# Designing a nanobody against a Thermoproteota aspartic protease

Our target was a clan AA aspartic protease from Thermoproteota.

Target sequence: MGHVYAPVKLYHGEKSLEVKALVDTGATTLVLPRSVAEELGLRVLGKMDVELADGTVKKVDYSIVEVELSGRRAPVLVAIVERGEVCVGVEALERLGLAVDPATGSIYSTRRFVTRL

Starting nanobody, numbered sequentially along the chain: QVQLVESGGGLVQPGGSLRLSCAASRSISNIVYVGWYRQAPGKERESVASHFLGDYTFYADSVKGRFTISRDNAKNTVYLQMNSLKPEDTAVYYCTTVDGETLEFSWGQGTQVTVSS

Folding the sequences together gives this model.
Amino acid sequence: MGHVYAPVKLYHGEKSLEVKALVDTGATTLVLPRSVAEELGLRVLGKMDVELADGTVKKVDYSIVEVELSGRRAPVLVAIVERGEVCVGVEALERLGLAVDPATGSIYSTRRFVTRL
Amino acid sequence: QVQLVESGGGLVQPGGSLRLSCAASRSISNIVYVGWYRQAPGKERESVASHFLGDYTFYADSVKGRFTISRDNAKNTVYLQMNSLKPEDTAVYYCTTVDGETLEFSWGQGTQVTVSS
């Protein structure tokens, strides 16, 4: 039953927003409800495919946002959905050089932040 | 996976100019996002400039009017023109891109810029 949340700062241009993001190891990328994306003024850059739990593939809008978590800042892919809470997935964490401890749900650093090659 | 290599850094006097290059291992014609980041010793990495789909460009307040992003698709290269350089611009500069077809992020290894009298 426990949900793990982390404070995440989102940046787009001169706008920023701090949100409480659900750490979701079942999600690949950052997921934002459209209301949050609009508050940040994110531009939709295209469509991406997402696979739902029942195996169907749905196209959703995507964008790119700069994310700061645990003092780490990087651009990440954002899937824009109509409703729900902000979710930060495994791939988004990896771009920040972070991982989730599966026993506690805690976020910890895995390596230097700068991505090689 | 696209490899990015930054170059063009070096030592320059205050008021001088440098042009950083970010050479990609493949065509950049499908790139939907370019970001330039910098990290000074002992400081967090910060966004310097971001470019989305050619229509939106963001510059940090500290570099507005002095720095310009551009690209040359024929050379598979993204540039950061840096004018009126200040000691505060001293940092390692990194480029990052997102390919709009694969949605893959790429990061360079960084190039050192030192502005000193």

Every structure and outcome here came from computed predictions of the interface, not from measurement.

## Round 1: L53H and F105K

We began with two swaps in the binder, L53H in CDR2 and F105K in CDR3, and the variant ranked far worse than the start. L53 had only grazed the target's L45, but F105 had rested against target residues I64, P75, V76, L77 and R95. The variant could not be placed reliably. Putting a charge on that mostly nonpolar patch was a likely cause, though the pair could not be separated here.

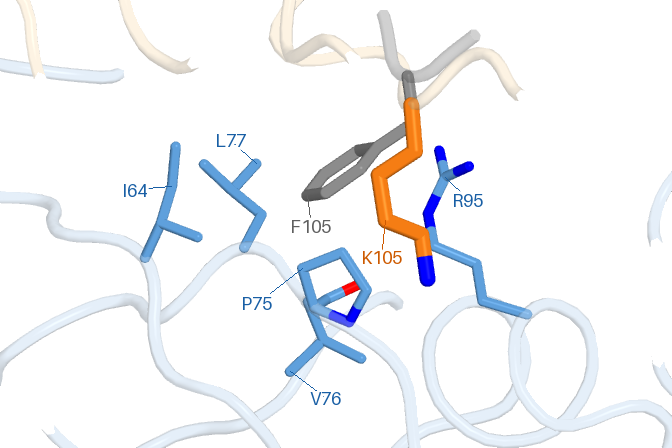
F105K overlaid on the earlier pose, with the old side chain gray, the new one orange and target residues I64, P75, V76, L77 and R95 blue. Here and below, any dashes link polar atoms that lie close in one sampled model; the text counts only contacts that most of the models share.

## Round 2: Y33G and Y56F

Next came Y33G in CDR1 with Y56F in CDR2, giving what was expected to be a much weaker binder than the start. The ring of Y33 had covered the target's I64 and P75, while Y56 had just brushed its H12, G13 and R43. No dependable binding geometry emerged. Glycine has no side chain to replace that ring, which made Y33G the likelier suspect.

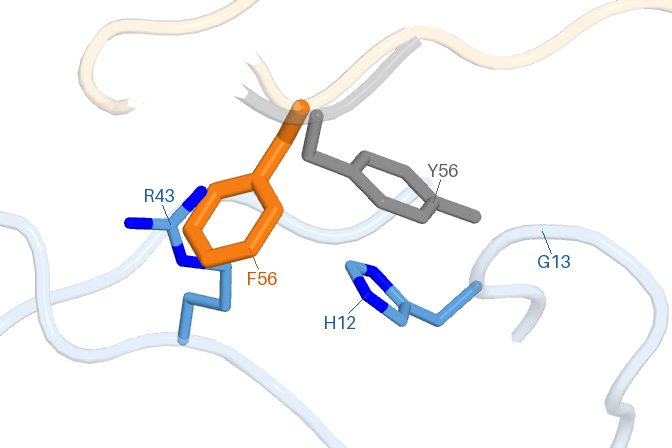
Y56F overlaid on the earlier pose, beside target residues H12, G13 and R43.

## Round 3: Y33M

The single CDR1 swap Y33M underperformed the start in silico. Where tyrosine had lain against the target's I64 and P75, we had no trustworthy placement for methionine. It is hydrophobic, but a flexible chain was perhaps a poor substitute for a flat ring with a hydroxyl. The start remained the running best.

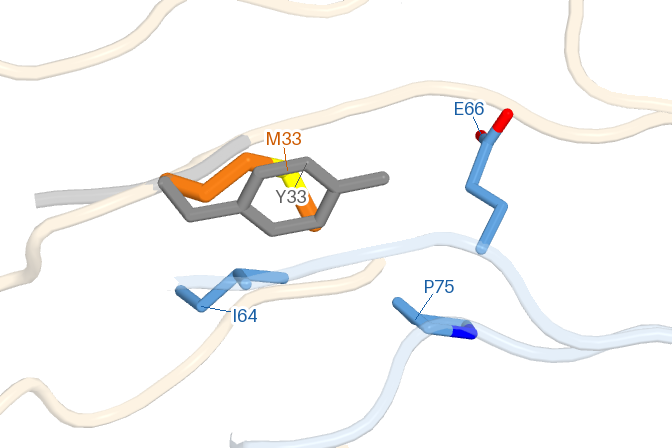
Y33M overlaid on the earlier pose, with target residues I64, E66 and P75.

## Round 4: V98F

In CDR3, V98F was predicted to stabilize the complex greatly. Valine had reached only the target's I64, whereas phenylalanine also met L45, Y62 and L77. The larger ring apparently covered hydrophobic surface that valine had left open.

Elsewhere, the binder's Y33 gained a hydrogen bond to target E66. Its Y37 and S47 settled against target R73, and Y37 stopped leaning on E66. We carried V98F forward in the new running best.

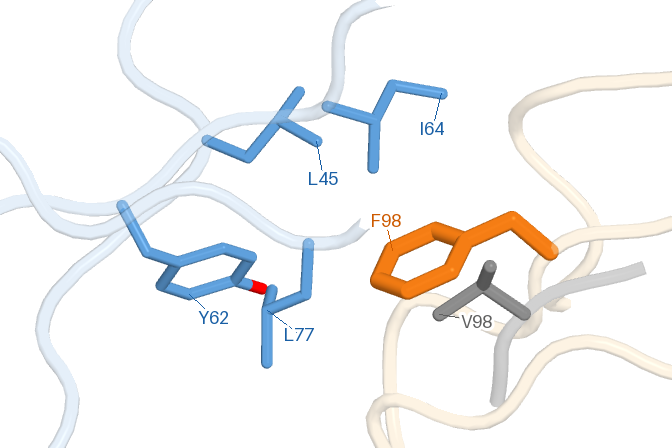
V98F among target residues L45, Y62, I64 and L77.

## Round 5: F105K

On its own, the CDR3 swap F105K was expected to reduce affinity sharply against the running best. Phenylalanine had sat on the target's I64, P75 and V76. With lysine, the nanobody took a different pose, and the new side chain formed salt bridges to target E91 and E94. Those charge pairs seemingly could not repay the loss of the hydrophobic fit, so F105 stayed.

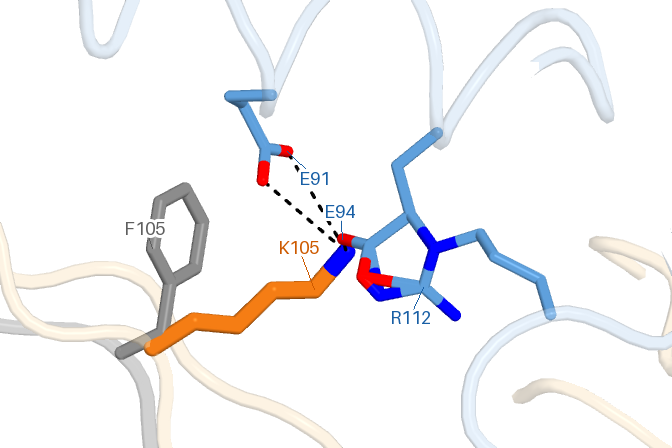
F105K with target residues E91, E94 and R112, the earlier binder overlaid on the variant's pose.

## Round 6: L53V and G100R

Pairing L53V in CDR2 with G100R in CDR3 gave a design that ranked better. Before and after, position 53 made a backbone hydrogen bond to the target's R43, and position 100 made one to its Y62. The contacts therefore did not explain the gain, and neither swap could claim it alone. Both joined V98F in the running best.

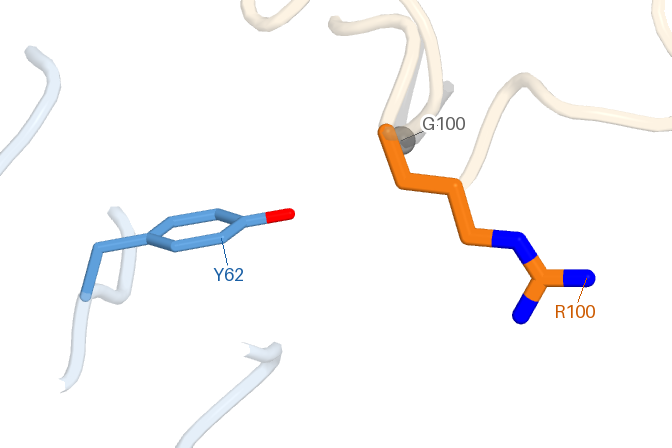
G100R beside target residue Y62.

## Round 7: G54I and Y56L

Two CDR2 swaps, G54I and Y56L, were predicted to destabilize the complex severely. Locally, little changed: position 54 still skimmed the target's R43, and position 56 still lay against its H12 and G13. But the pose moved, separating binder F52 from target L45 and breaking the hydrogen bonds from binder V53 and D55 to target R43 and H12, respectively. The loop may have needed glycine's backbone freedom, though this pair could not establish that. Neither swap was kept.

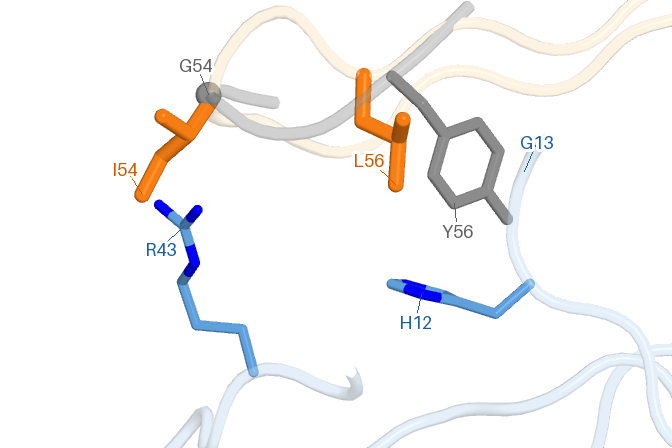
G54I and Y56L with target residues H12, G13 and R43.

## Round 8: D55L

With D55L in CDR2, the design ranked about level with the running best. Aspartate's hydrogen bond to the target's H12 gave way to leucine resting on its R43. The binder's Y56 took over the bond to H12 and also met R43, while its F58 reached H12. Against that, binder Y37 lost target R73, and binder E44 lost its salt bridge to target R72. Gains and losses plausibly cancelled, and D55 stayed.

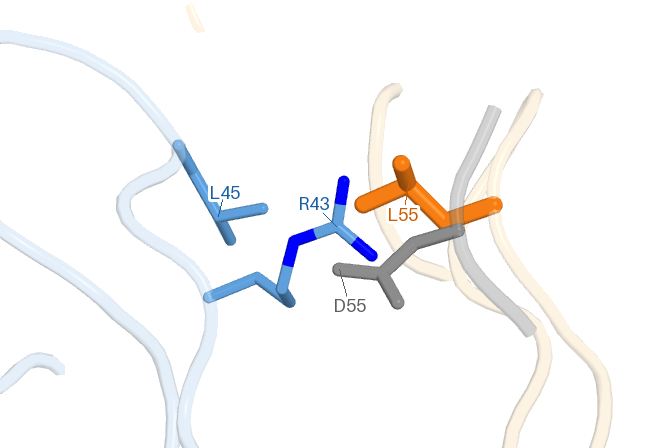
D55L with target residues R43 and L45, the earlier binder overlaid on the variant's pose.

## Round 9: F58Y

The CDR2 swap F58Y left predicted affinity essentially unchanged. Either ring lay along the target's G13 and E14, and the added hydroxyl found no new partner. The binder's F105 lost touch with target L77, at no evident cost. The running best held.

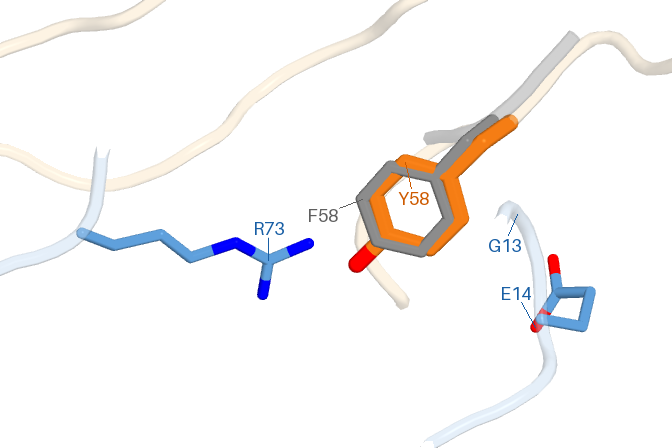
F58Y near target residues G13, E14 and R73.

## Round 10: D55E and Y56P

Together, D55E and Y56P in CDR2 performed much like the running best in silico. The longer glutamate kept the hydrogen bond to target H12 and added a salt bridge to target R43, while proline gave up tyrosine's hold on target H12 and G13. The binder's F52 and F98 also left target L45, and its R45 lost a hydrogen bond to the backbone of target R95. The salt bridge may have offset these losses. Neither swap went forward.

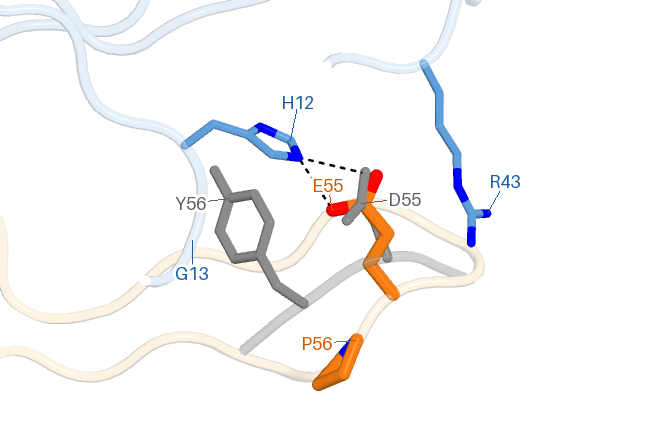
D55E and Y56P with target residues H12, G13 and R43.

## Round 11: Y33P

Back in CDR1, Y33P ranked far worse than the running best. Tyrosine had covered the target's I64 and P75, and the proline variant had no convincing placement. Proline removes the aromatic ring and also constrains the backbone. Since glycine and methionine had appeared in poorer designs too, the simplest reading was that this site depended on the tyrosine side chain, which we kept.

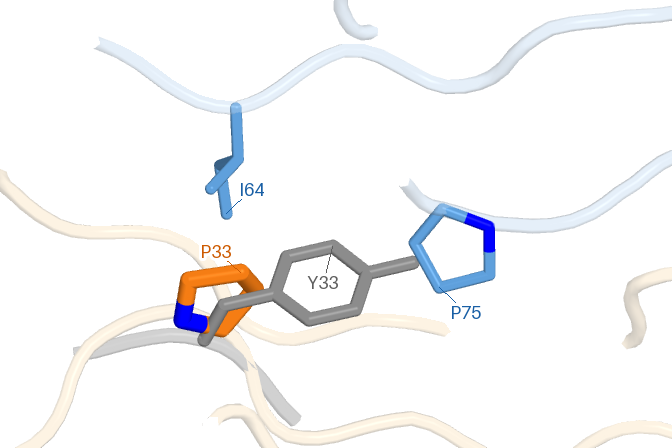
Y33P overlaid on the earlier pose, with target residues I64 and P75.

## Round 12: G54Y and L103T

The combination of G54Y in CDR2 and L103T in CDR3 was expected to be a far weaker binder. G54 had lightly touched the target's R43, and L103 had leaned on its Y62, but neither replacement held a consistent contact. The pose shifted, taking binder E44 off target R72 and breaking hydrogen bonds from binder R45 and V53 to target R95 and R43. Losing a flexible glycine, a nonpolar leucine or both could have been responsible. We dropped the pair.

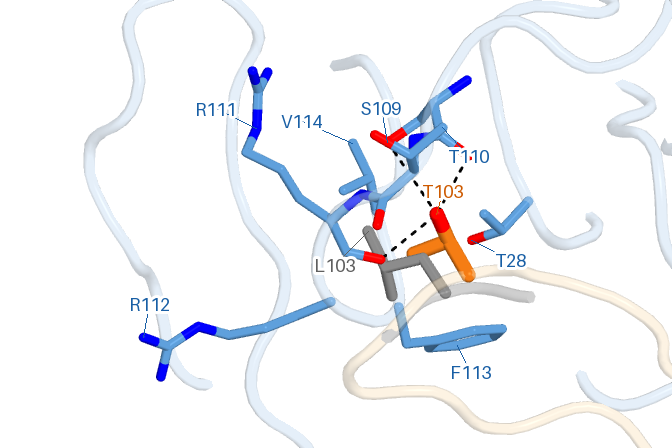
L103T with target residues T28 and S109 through V114, the earlier binder overlaid on the variant's pose.

## Round 13: D55Y

Predicted stability hardly moved with D55Y in CDR2. Like leucine before it, tyrosine traded the hydrogen bond to target H12 for a place against target R43. The binder's F58 picked up H12 and its L103 picked up target M48, while its Y37, E44 and V53 lost contacts with target R73, R72 and R43, respectively. This looked like another even exchange, and the running best stood.

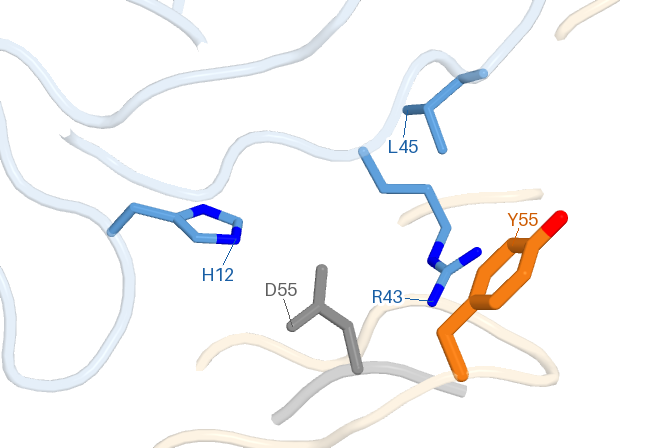
D55Y near target residues H12, R43 and L45.

## Round 14: F52I

Also in CDR2, F52I outperformed the running best in silico. Phenylalanine had pressed against the target's L45 and I64, which isoleucine only grazed. Binder F98 also lost L45, and binder R45 and V53 lost their hydrogen bonds to target R95 and R43. A smaller side chain might have eased crowding, but the contacts themselves offered no explanation. F52I entered the running best.

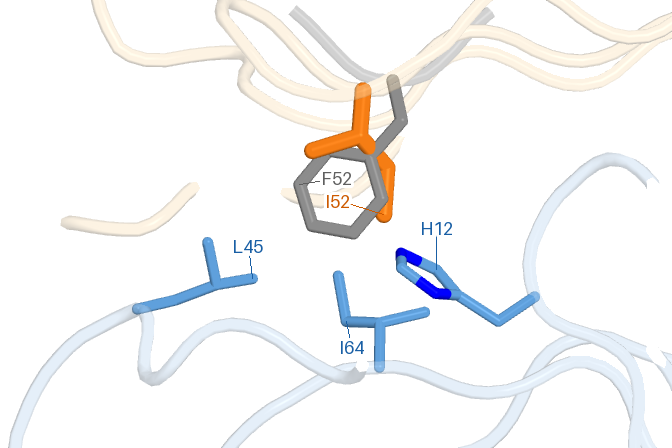
F52I with target residues H12, L45 and I64.

## Round 15: F58Y

On this new background, F58Y in CDR2 ranked about the same as the running best. Tyrosine met the target's G13 and E14 just as phenylalanine had, suggesting that the shared ring supplied the contact. We stayed with F58.

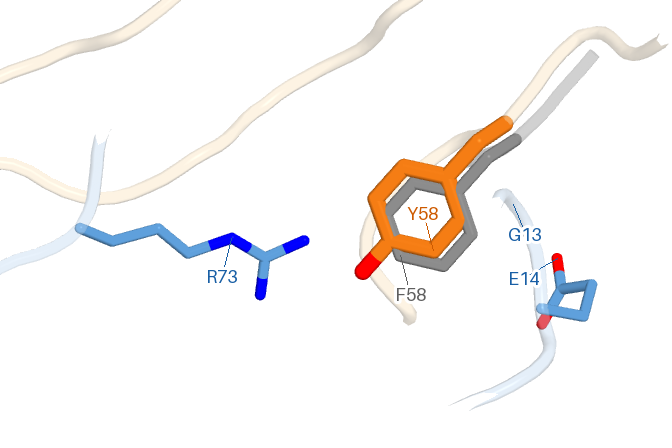
F58Y beside target residues G13, E14 and R73.

## Round 16: V32I

The CDR1 swap V32I was expected to leave affinity about where it was. One extra carbon turned a glancing touch on the target's L45 into a fuller contact, and the binder's I52 closed up on L45 too. More contact with that leucine apparently bought little, and the swap was not retained.

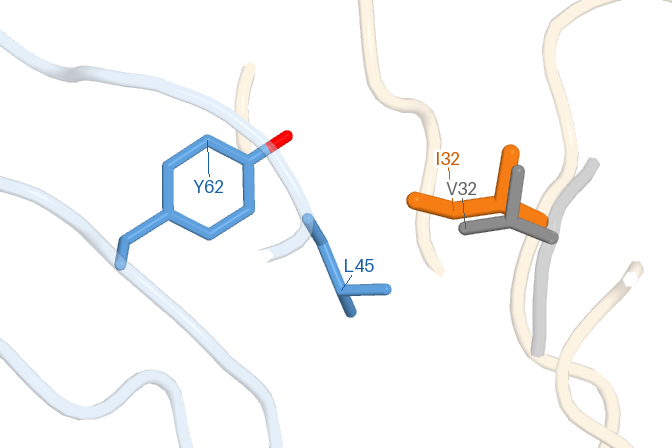
V32I near target residues L45 and Y62.

## Round 17: L103F

In CDR3, L103F roughly matched the running best in silico. Leucine had lain against the target's M48 and Y62, and phenylalanine kept both while reaching L77. The binder's F98 and F105 already touched L77, so another ring perhaps had little left to bury. L103 remained.

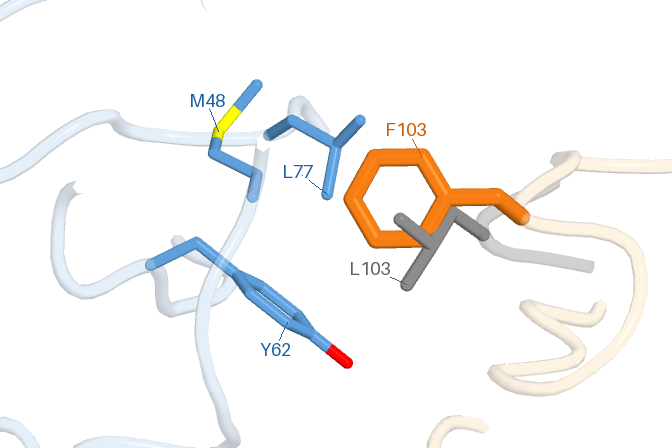
L103F with target residues M48, Y62 and L77.

## Round 18: F98L and F105Y

A double swap in CDR3, F98L with F105Y, was predicted to destabilize the complex greatly. F98 had covered the target's Y62, I64 and L77, whereas leucine merely brushed the latter two. Position 105 left target I64, P75, V76 and L77 for E91 and R95. As the pose shifted, the binder's Y33 and Y37 moved their hydrogen bonds from target E66 to R95, and Y37 left target R73.

Less bulk at 98 and a polar hydroxyl at 105 could each have loosened the hydrophobic fit. Both phenylalanines stayed.

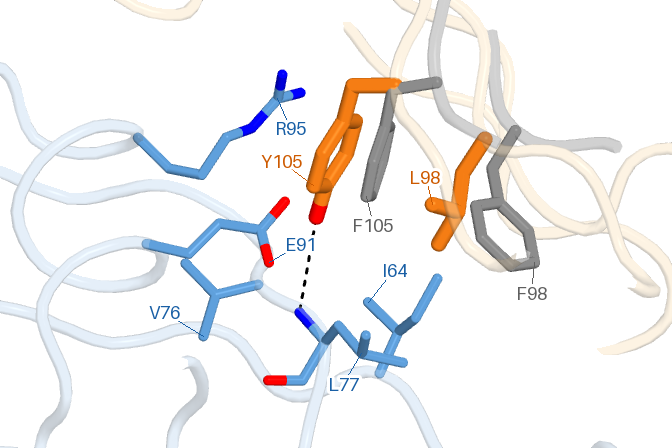
F98L and F105Y with target residues I64, V76, L77, E91 and R95, the earlier binder overlaid on the variant's pose.

## Round 19: I31V and F58Y

Combining I31V in CDR1 with F58Y in CDR2 made no real difference to the ranking. Neither side chain at 31 engaged the target consistently, and either ring at 58 lay along its G13 and E14. With those contacts unchanged, a tie was understandable, and neither swap was kept.

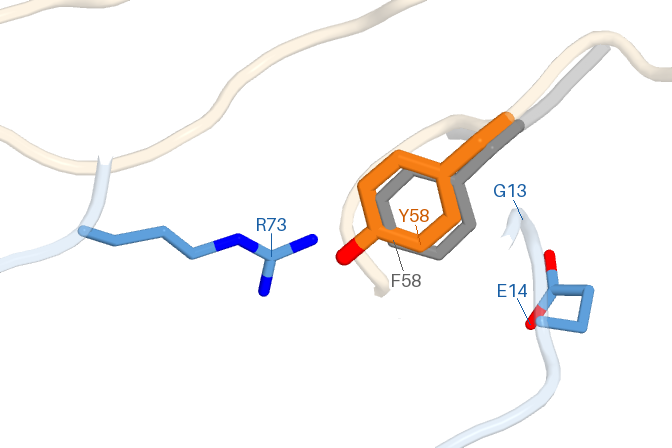
F58Y alongside target residues G13, E14 and R73.

## The overall best: F52I, L53V, V98F and G100R

The design from round 14 was the overall best. It ranked far better than the start, and its interface was predicted with confidence.

Final sequence: QVQLVESGGGLVQPGGSLRLSCAASRSISNIVYVGWYRQAPGKERESVASHIVGDYTFYADSVKGRFTISRDNAKNTVYLQMNSLKPEDTAVYYCTTFDRETLEFSWGQGTQVTVSS

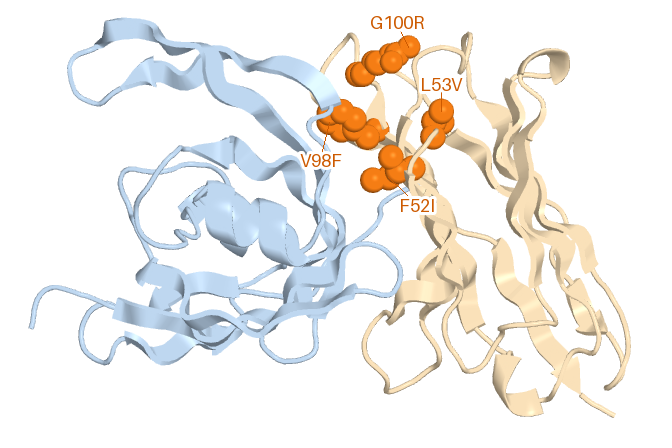
The whole final complex, with the target pale blue, the binder pale orange and the side chains changed by F52I, L53V, V98F and G100R as orange spheres.

## What the predictions favored

So what did this target want? Above all, the predictions favored aromatic side chains over its exposed strands, around Y62, I64, P75, V76 and L77. Single swaps supported three binder positions there: tyrosine at 33, phenylalanine at 98 and phenylalanine at 105. Beside them, binder W107 rested on P75, and position 103 covered target M48 and Y62 about equally well with leucine or phenylalanine.

Polar contacts bordered that patch in the final model. The binder's Y33, Y37, S47 and S50 hydrogen-bonded to target E66, and its E44 and K64 formed salt bridges with target R72 and E14. Of these binder positions, only 33 was varied.

More bulk was not a general answer. The predictions preferred isoleucine to phenylalanine at binder position 52, and favored V53 with R100 as a pair, for reasons the contacts did not reveal. Positions 32, 55 and 58 accepted the alternatives tried without gain.

The clearest things to avoid were replacing the binder's Y33 and putting lysine at 105. Replacing G54, or combining leucine at 98 with tyrosine at 105, also looked risky, though that evidence came only from paired swaps. The favored designs kept the glycine in CDR2 and the aromatic rings seated on the target's hydrophobic strands.